Minibinder design against a Bacteroidota transposase family protein

The target is a transposase family protein from Bacteroidota, possibly a single domain of it.

Target sequence: MQKPCQSGSSLFVAIDRATRSLLYRVYEAKTAENTEDFMNRCLEYFPFEVTHVLTDNGPEFTNRLIKSKKGKLCQKPSHLDEVCKTNHIEHRLTRPNTPKTNGMVERANGIIKKGAILKDNYVNKEEMNDALMAFLVYYMLYRRHGGVRKELNVKTPFQAVEKWFMLKSEIFKQNPSEFKNKPLHLKSIENSSVSQTTM

Starting binder: MRSRRIRYDFPGFKEGAEYEVGSDEDNFEVLYRAMKEFRRTRDARRAERFLREFEEVVGDDPNLRRLFEFFERFVETQRERERRR

Co-folded model of the target and the binder:
């Protein structure tokens, strides 16, 4: 049995702190180009305005910590920095060499892997994509989330989106009712020809 | 109101577990757990039996319908693997 994403595959994950809304996608590699694609997909997916993005210091996210052979720091914007600038988003980095401070994303990674990846043997990319999408629907609409229960007295991340829409509708780009079925239509694994050419 | 039903036994479910029948949320949870168990065990015969019986409770909810279609496809893929040598 071969796992289609076991070698050379990379999982990108985005989670919203206020609602715990989740998006993820599997790519062939962690590249600056794939990071840009994933960020653009996040902006289309989330029903609210994104104003800040926090990432670690990986080279797929930033050039700010890359030094030339002469020791001079790179000042060229990364692909992600350019997307963020275009969309008026502040791209923040975690501190270099500091214990991980983005624990919510790390916990999300663990949940996704347990829910859809680690114990399952997939026979092809399509089966894995369908399972990843099914888990996203489950997570967003049906899985109880302790954080949103504690903070908002709701059960699921989607209900947290609804609650925030009621509290601050002015930051929303679309009604949560239109957002509810978005996970159903996602494609969670990169299809290199399709995902790069869709307009 | 809807009558309660005990779901059919399927590997990975608790025997005799009761689920509230008729809400799309409860039905999605049952179907999702069955599909997750199938991915672990690859027991196509039990999964086919489960799907035939579960089809009766799949309604118009697009998420539930879509998950059912995914599970059918997983089982079909497994049957094709079992036929190849």
């Amino acid at each position: 049995m071969q796992k289609p994403c076991q070698s050379g595959s990379s999982l990108f994950v985005a989670i919203d702190r206020a609602t715990r809304s989740l998006l993820y996608r599997v790519y062939e590699a962690k590249t600056a180009e794939n990071t840009e694609d994933f960020m653009n997909r996040c902006l289309e997916y989330f029903p609210f305005e994104v104003t800040h993005v926090l990432t670690d210091n990986g080279p797929e996210f930033t050039n700010r910590l890359i030094k030339s052979k002469k020791g001079k720091l790179c000042q060229k914007p990364s692909h992600l920095d350019e997307v963020c600038k275009t969309n008026h988003i502040e791209h923040r980095l975690t501190r270099p060499n500091t214990p991980k401070t983005n624990g919510m994303v790390e916990r999300a990674n663990g949940i996704i892997k347990k829910g859809a990846i680690l114990k399952d043997n997939y026979v092809n990319k399509e089966e894995m994509n369908d399972a990843l999408m099914a888990f996203l629907v489950y997570y967003m609409l049906y899985r109880r989330h302790g954080g949103v229960r504690k903070e908002l007295n709701v059960k699921t991340p989607f209900q947290a989106v609804e609650k925030w829409f009621m509290l601050k509708s002015e930051i929303f780009k679309q009604n949560p009712s239109e957002f509810k079925n978005k996970p159903l239509h996602l494609k969670s694994i990169e299809n290199s020809s399709v995902s790069q050419t869709t307009m | 109101m809807r009558s309660r039903r005990i779901r059919y036994d399927f590997p990975g479910f608790k025997e005799g577990a009761e689920y509230e029948v008729g809400s799309d949320e409860d039905n999605f949870e049952v179907l999702y757990r069955a599909m997750k168990e199938f991915r672990r065990t690859r027991d196509a015969r039990r999964a086919e039996r489960f799907l035939r019986e579960f089809e009766e409770v799949v309604g118009d909810d697009p998420n539930l319908r879509r998950l059912f279609e995914f599970f059918e496809r997983f089982v079909e893929t497994q049957r094709e693997r079992e036929r190849r040598r």

All structures and binding outcomes here come from prediction rather than measurement.

1. The first mutation is E to M at position 29, in binder helix 2, where glutamate hydrogen-bonds to target Y138 and rests against it. All told, the variant is predicted to bind more strongly. M29 gives up the hydrogen bond but touches both Y138 and Y142, suggesting that these rings suit a flexible, nonpolar partner. Binder N63 also gains a hydrogen bond to target N181. This variant becomes the template.

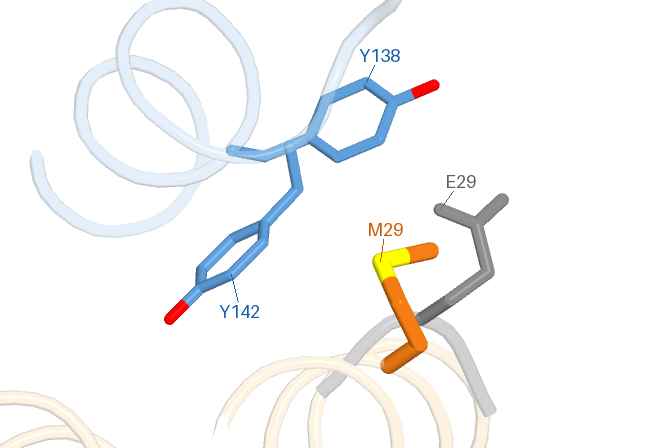
E29M beside target Y138 and Y142, with the old side chain gray, the new one orange and target residues blue. The close-ups each come from a single predicted structure, whose polar contacts are dashed; the description keeps to bonds found in a majority of the models.

2. Next come Y to K at position 8, K to E at 36 and F to I at 70. Y8 has no stable target contact, K36 grazes G115, and F70, in helix 4, lies against D130, M133 and L184. The model returns improved binding. I70 keeps D130 and M133, while K8 and E36 make no lasting contact. In a binder loop, E18 now meets target R144, and Y19 hydrogen-bonds to the backbone of Y142. Credit cannot be divided, and all three mutations enter the template.

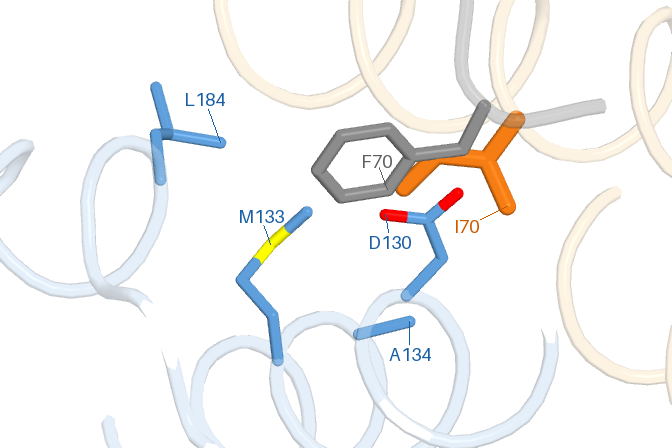
F70I with target D130, M133, A134 and L184.

3. F to W at position 28 enlarges a helix 2 ring that sits against target V137, Y138 and Y142. Should it be adopted, the target is expected to be held about equally tightly. W28 touches the same residues, while the loop contacts of binder E18 and Y19 lapse. The patch seems to accept a larger aromatic without rewarding it, so F28 stays.

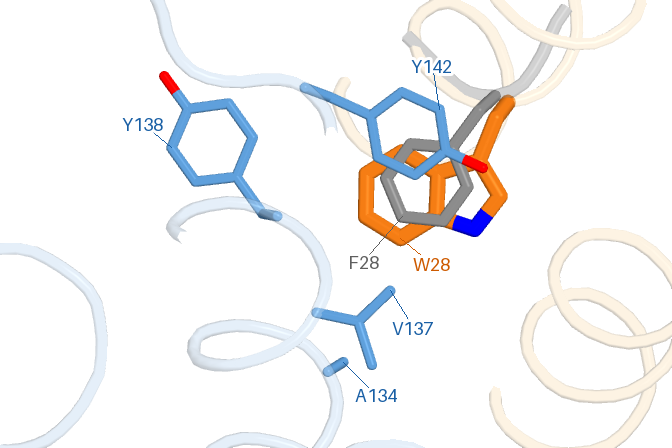
F28W with target A134, V137, Y138 and Y142.

4. This variant combines K to G at position 14, in a loop, with R to E at 45, in helix 3. Neither original residue steadily touches the target. It is modelled as a worse binder than the template. The new residues make no stable contact either, but binder E18, Y19 and R42 lose interactions. The cause may be indirect, such as a loop loosened by glycine. Neither mutation is kept.

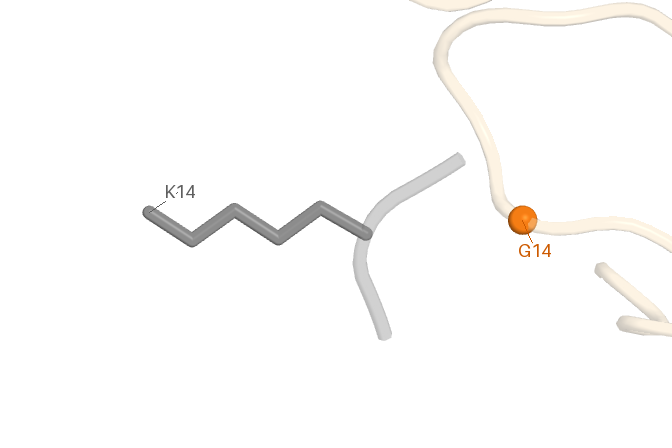
K14G, with the old binder laid onto the new pose and no target residue near enough to draw.

5. The mutations are F to L at position 28, Y to N at 32 and R to L at 66. F28 covers target V137, Y138 and Y142; Y32 covers A134, F135 and Y138; R66 reaches M133 and L184. The predicted verdict is greatly reduced binding. The binder shifts, L28 has no steady partner, N32 keeps only Y138 and L66 only L184. Stripping both aromatics from helix 2 probably undermines the hydrophobic core of the interface, though no mutation is isolated. The template stands.

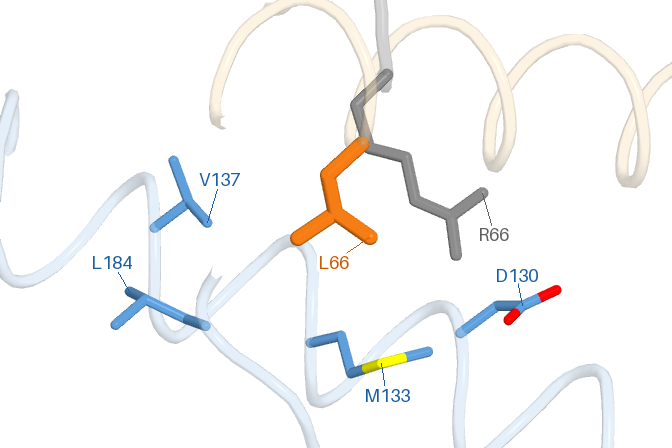
R66L with target D130, M133, V137 and L184.

6. E to D at position 25 accompanies R to D at 73. E25 leans on target Y142, and R73 forms a salt bridge with D130. Overall, the pair is predicted to bind more weakly. D25 still reaches Y142, but D73 loses its hold. Replacing the positive partner of D130 with an acid is a plausible cause, although the shorter side chain at 25 may contribute. Both are dropped.

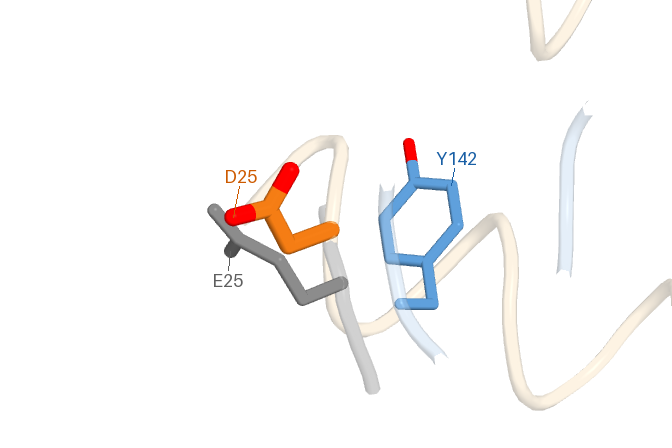
E25D beside target Y142.

7. E to M at position 25 removes the charge from the side chain resting on target Y142. The model indicates impaired binding. M25 still touches Y142, while binder E18, Y19 and R42 lose interactions. The local contacts do not explain the decline, but the substitution favored at 29 does not transfer here. E25 stays.

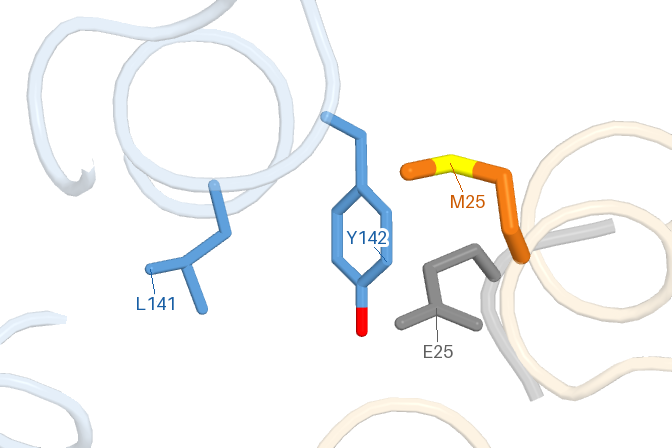
E25M with target L141 and Y142.

8. T to L at position 77 replaces a small helix 4 residue that rests on target V123. With it, the target is expected to be held far more weakly. L77 leaves V123 for the charged E127, and binder R42 loses its hydrogen bond to the N121 backbone. Leucine may be too long to fit where threonine sits. The template keeps T77.

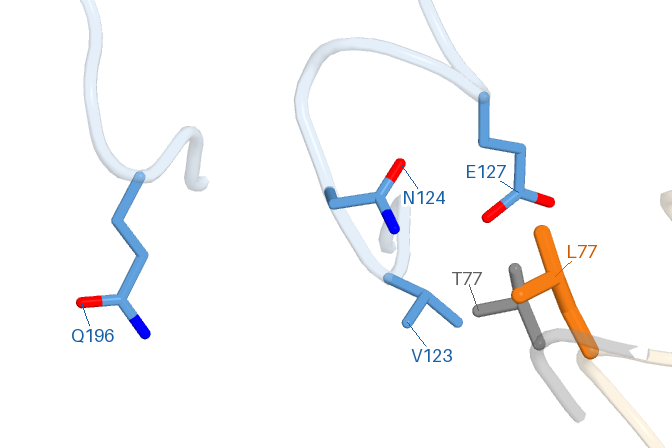
T77L with target V123, N124, E127 and Q196.

9. E to D at position 18 is paired with R to M at 66. E18 forms a salt bridge with target R144, and R66 lies against M133 and L184. The variant is computed to be a better binder than the template. D18 preserves the bridge, and M66 adds V137 to the existing contacts, although binder I70 loses M133. An uncharged, flexible chain plausibly suits this hydrophobic patch, but the shorter acid could also help. Both mutations join the template.

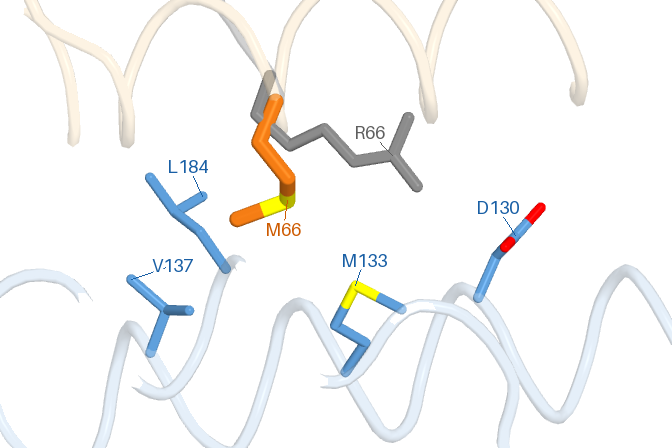
R66M with target D130, M133, V137 and L184.

10. This variant has D to E at position 18, E to K at 25 and F to M at 74. D18 pairs with target R144, E25 touches Y142, and F74 spans E127, D130 and A131. The modelled verdict is essentially unchanged binding. E18 loses R144, K25 keeps Y142 but brings its positive charge near R144, and M74 retains only E127. These losses do not account for the even result, though they suggest the R144 bridge is dispensable. The template is unchanged.

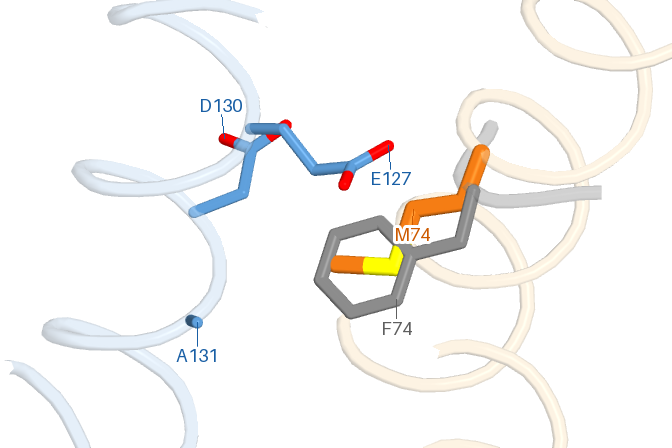
F74M with target E127, D130 and A131.

11. R to K at position 39 alters a helix 2 residue that lies against target Y122, hydrogen-bonds to it and makes a backbone hydrogen bond with N121. On balance, predicted binding is no different. K39 keeps the Y122 interactions and exchanges the N121 bond for a salt bridge with D120, apparently an even trade. R39 is retained.

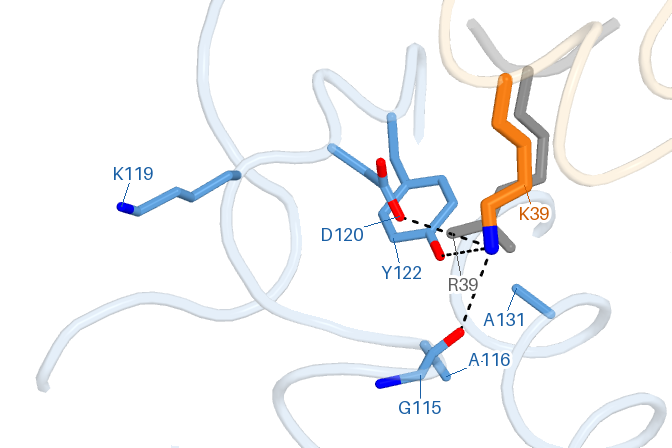
R39K with target G115, A116, K119, D120, Y122 and A131.

12. R to L at position 81 changes a residue late in helix 4 that touches target V123. The model reports essentially unaltered binding. L81 makes the same contact, which suggests that the hydrocarbon part of arginine does the work here. The template keeps R81.

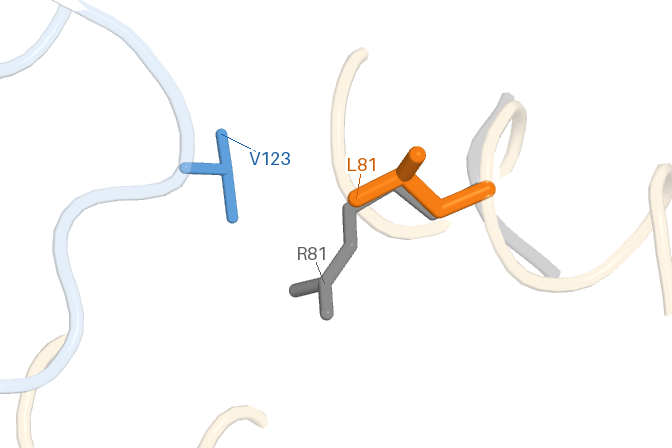
R81L beside target V123.

13. The mutations are Y to R at position 19, Y to F at 32 and F to Y at 74. Y19 hydrogen-bonds to the backbone of target Y142, Y32 covers A134, F135 and Y138, and F74 spans E127, D130 and A131. With all three, the target is expected to be held about as tightly. R19 loses its contact, and Y74 trades D130 and A131 for a hydrogen bond to the E127 backbone. F32 keeps all its partners, so the ring probably matters more than the hydroxyl. None is carried forward.

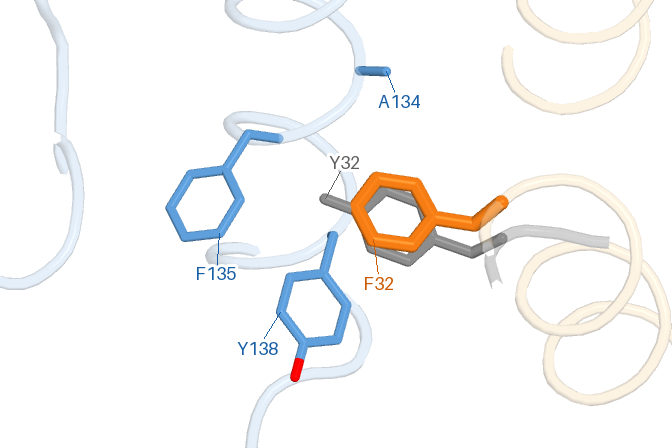
Y32F with target A134, F135 and Y138.

14. R to M at position 42 comes with P to Y at 62. R42, in a loop, hydrogen-bonds to the backbone of target N121 and forms a salt bridge with E127; P62, in helix 4, touches L184. The prediction is a worse binder than the template. M42 has no stable contact and Y62 moves to P183, while binder R81 picks up E127. Methionine cannot reproduce arginine's polar bonds, a likely cost, though losing proline may matter too. Both are set aside.

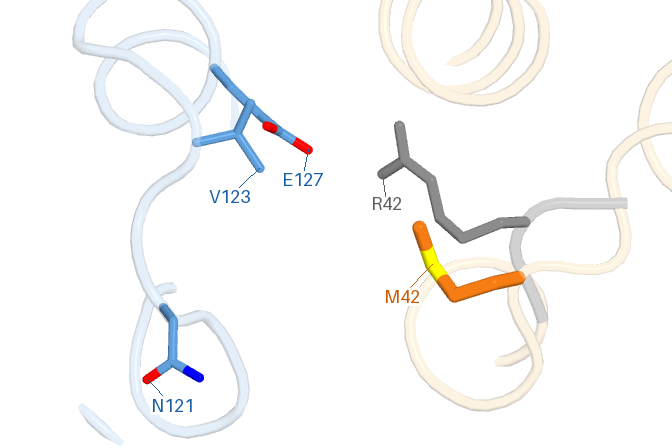
R42M with target N121, V123 and E127.

15. This variant makes R to K at position 42, I to L at 70 and T to E at 77. R42 engages target N121 and E127, I70 touches D130, and T77 rests on V123. The computed verdict is sharply reduced binding. L70 keeps D130, but K42 only brushes D120, and E77 sits near the like-charged E127. Losing the bridge to E127 while placing an acid beside it probably hurts, and again a longer residue at 77 leaves V123. The template stands.

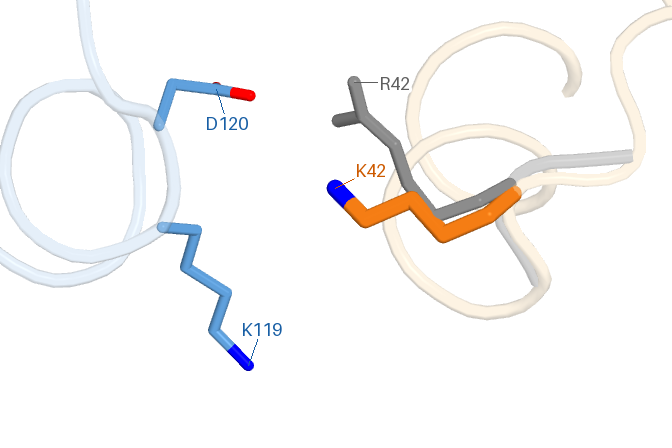
R42K with target K119 and D120, the old binder laid onto the new pose.

16. E to R at position 25 joins F to L at 28 and I to E at 70. E25 touches target Y142, F28 covers V137, Y138 and Y142, and I70 meets D130. Taken together, they are predicted to bind far more weakly. The model cannot place the binder with confidence, so new contacts are unknown. Losing the F28 ring and putting an acid near D130 are both plausible causes. None is adopted.

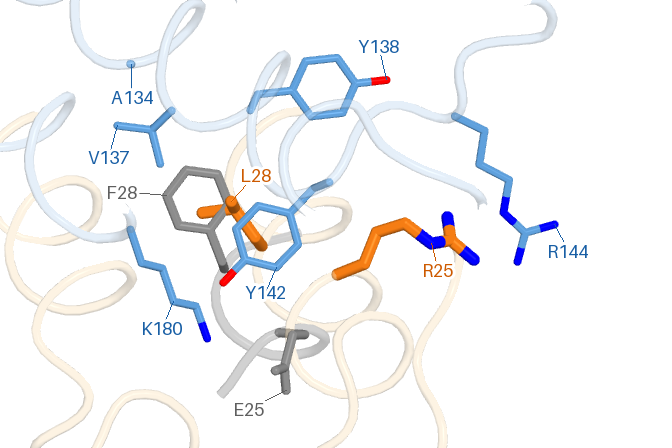
F28L and E25R with target A134, V137, Y138, Y142, R144 and K180.

The best design overall is variant 9, carrying Y8K, E18D, E29M, K36E, R66M and F70I. It is predicted to bind far better than the starting design, with a confidently modelled interface.

Final binder: MRSRRIRKDFPGFKEGADYEVGSDEDNFMVLYRAMEEFRRTRDARRAERFLREFEEVVGDDPNLRMLFEIFERFVETQRERERRR

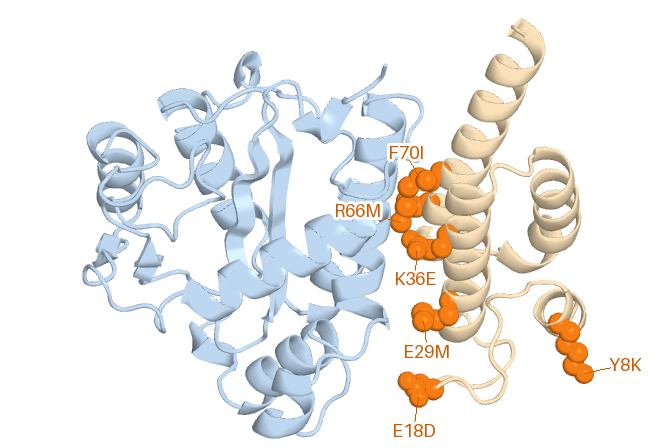
The final complex, with the target pale blue, the binder pale orange and side chains that differ from the start as orange spheres.

The predictions favor nonpolar coverage of the target helix running from M133 to Y142. That means aromatic rings at binder positions 28 and 32, methionine at 29 against target Y138 and Y142, and probably methionine at 66 against M133, V137 and L184. Around this core, they favor arginine at 42 for target N121 and E127, arginine at 73 for D130, and a small threonine at 77 against V123. Binder position 39 accepts either arginine or lysine, 81 accepts leucine, and 74 and the loop at 18 and 19 appear forgiving.

The changes to avoid, by these predictions, are methionine at 25, longer side chains at 77, leucine at 28, and acids at 70, 73 or 77, near target D130 and E127. Only the methionine at 25 and leucine at 77 are tested alone, so the other warnings rest on combined mutations.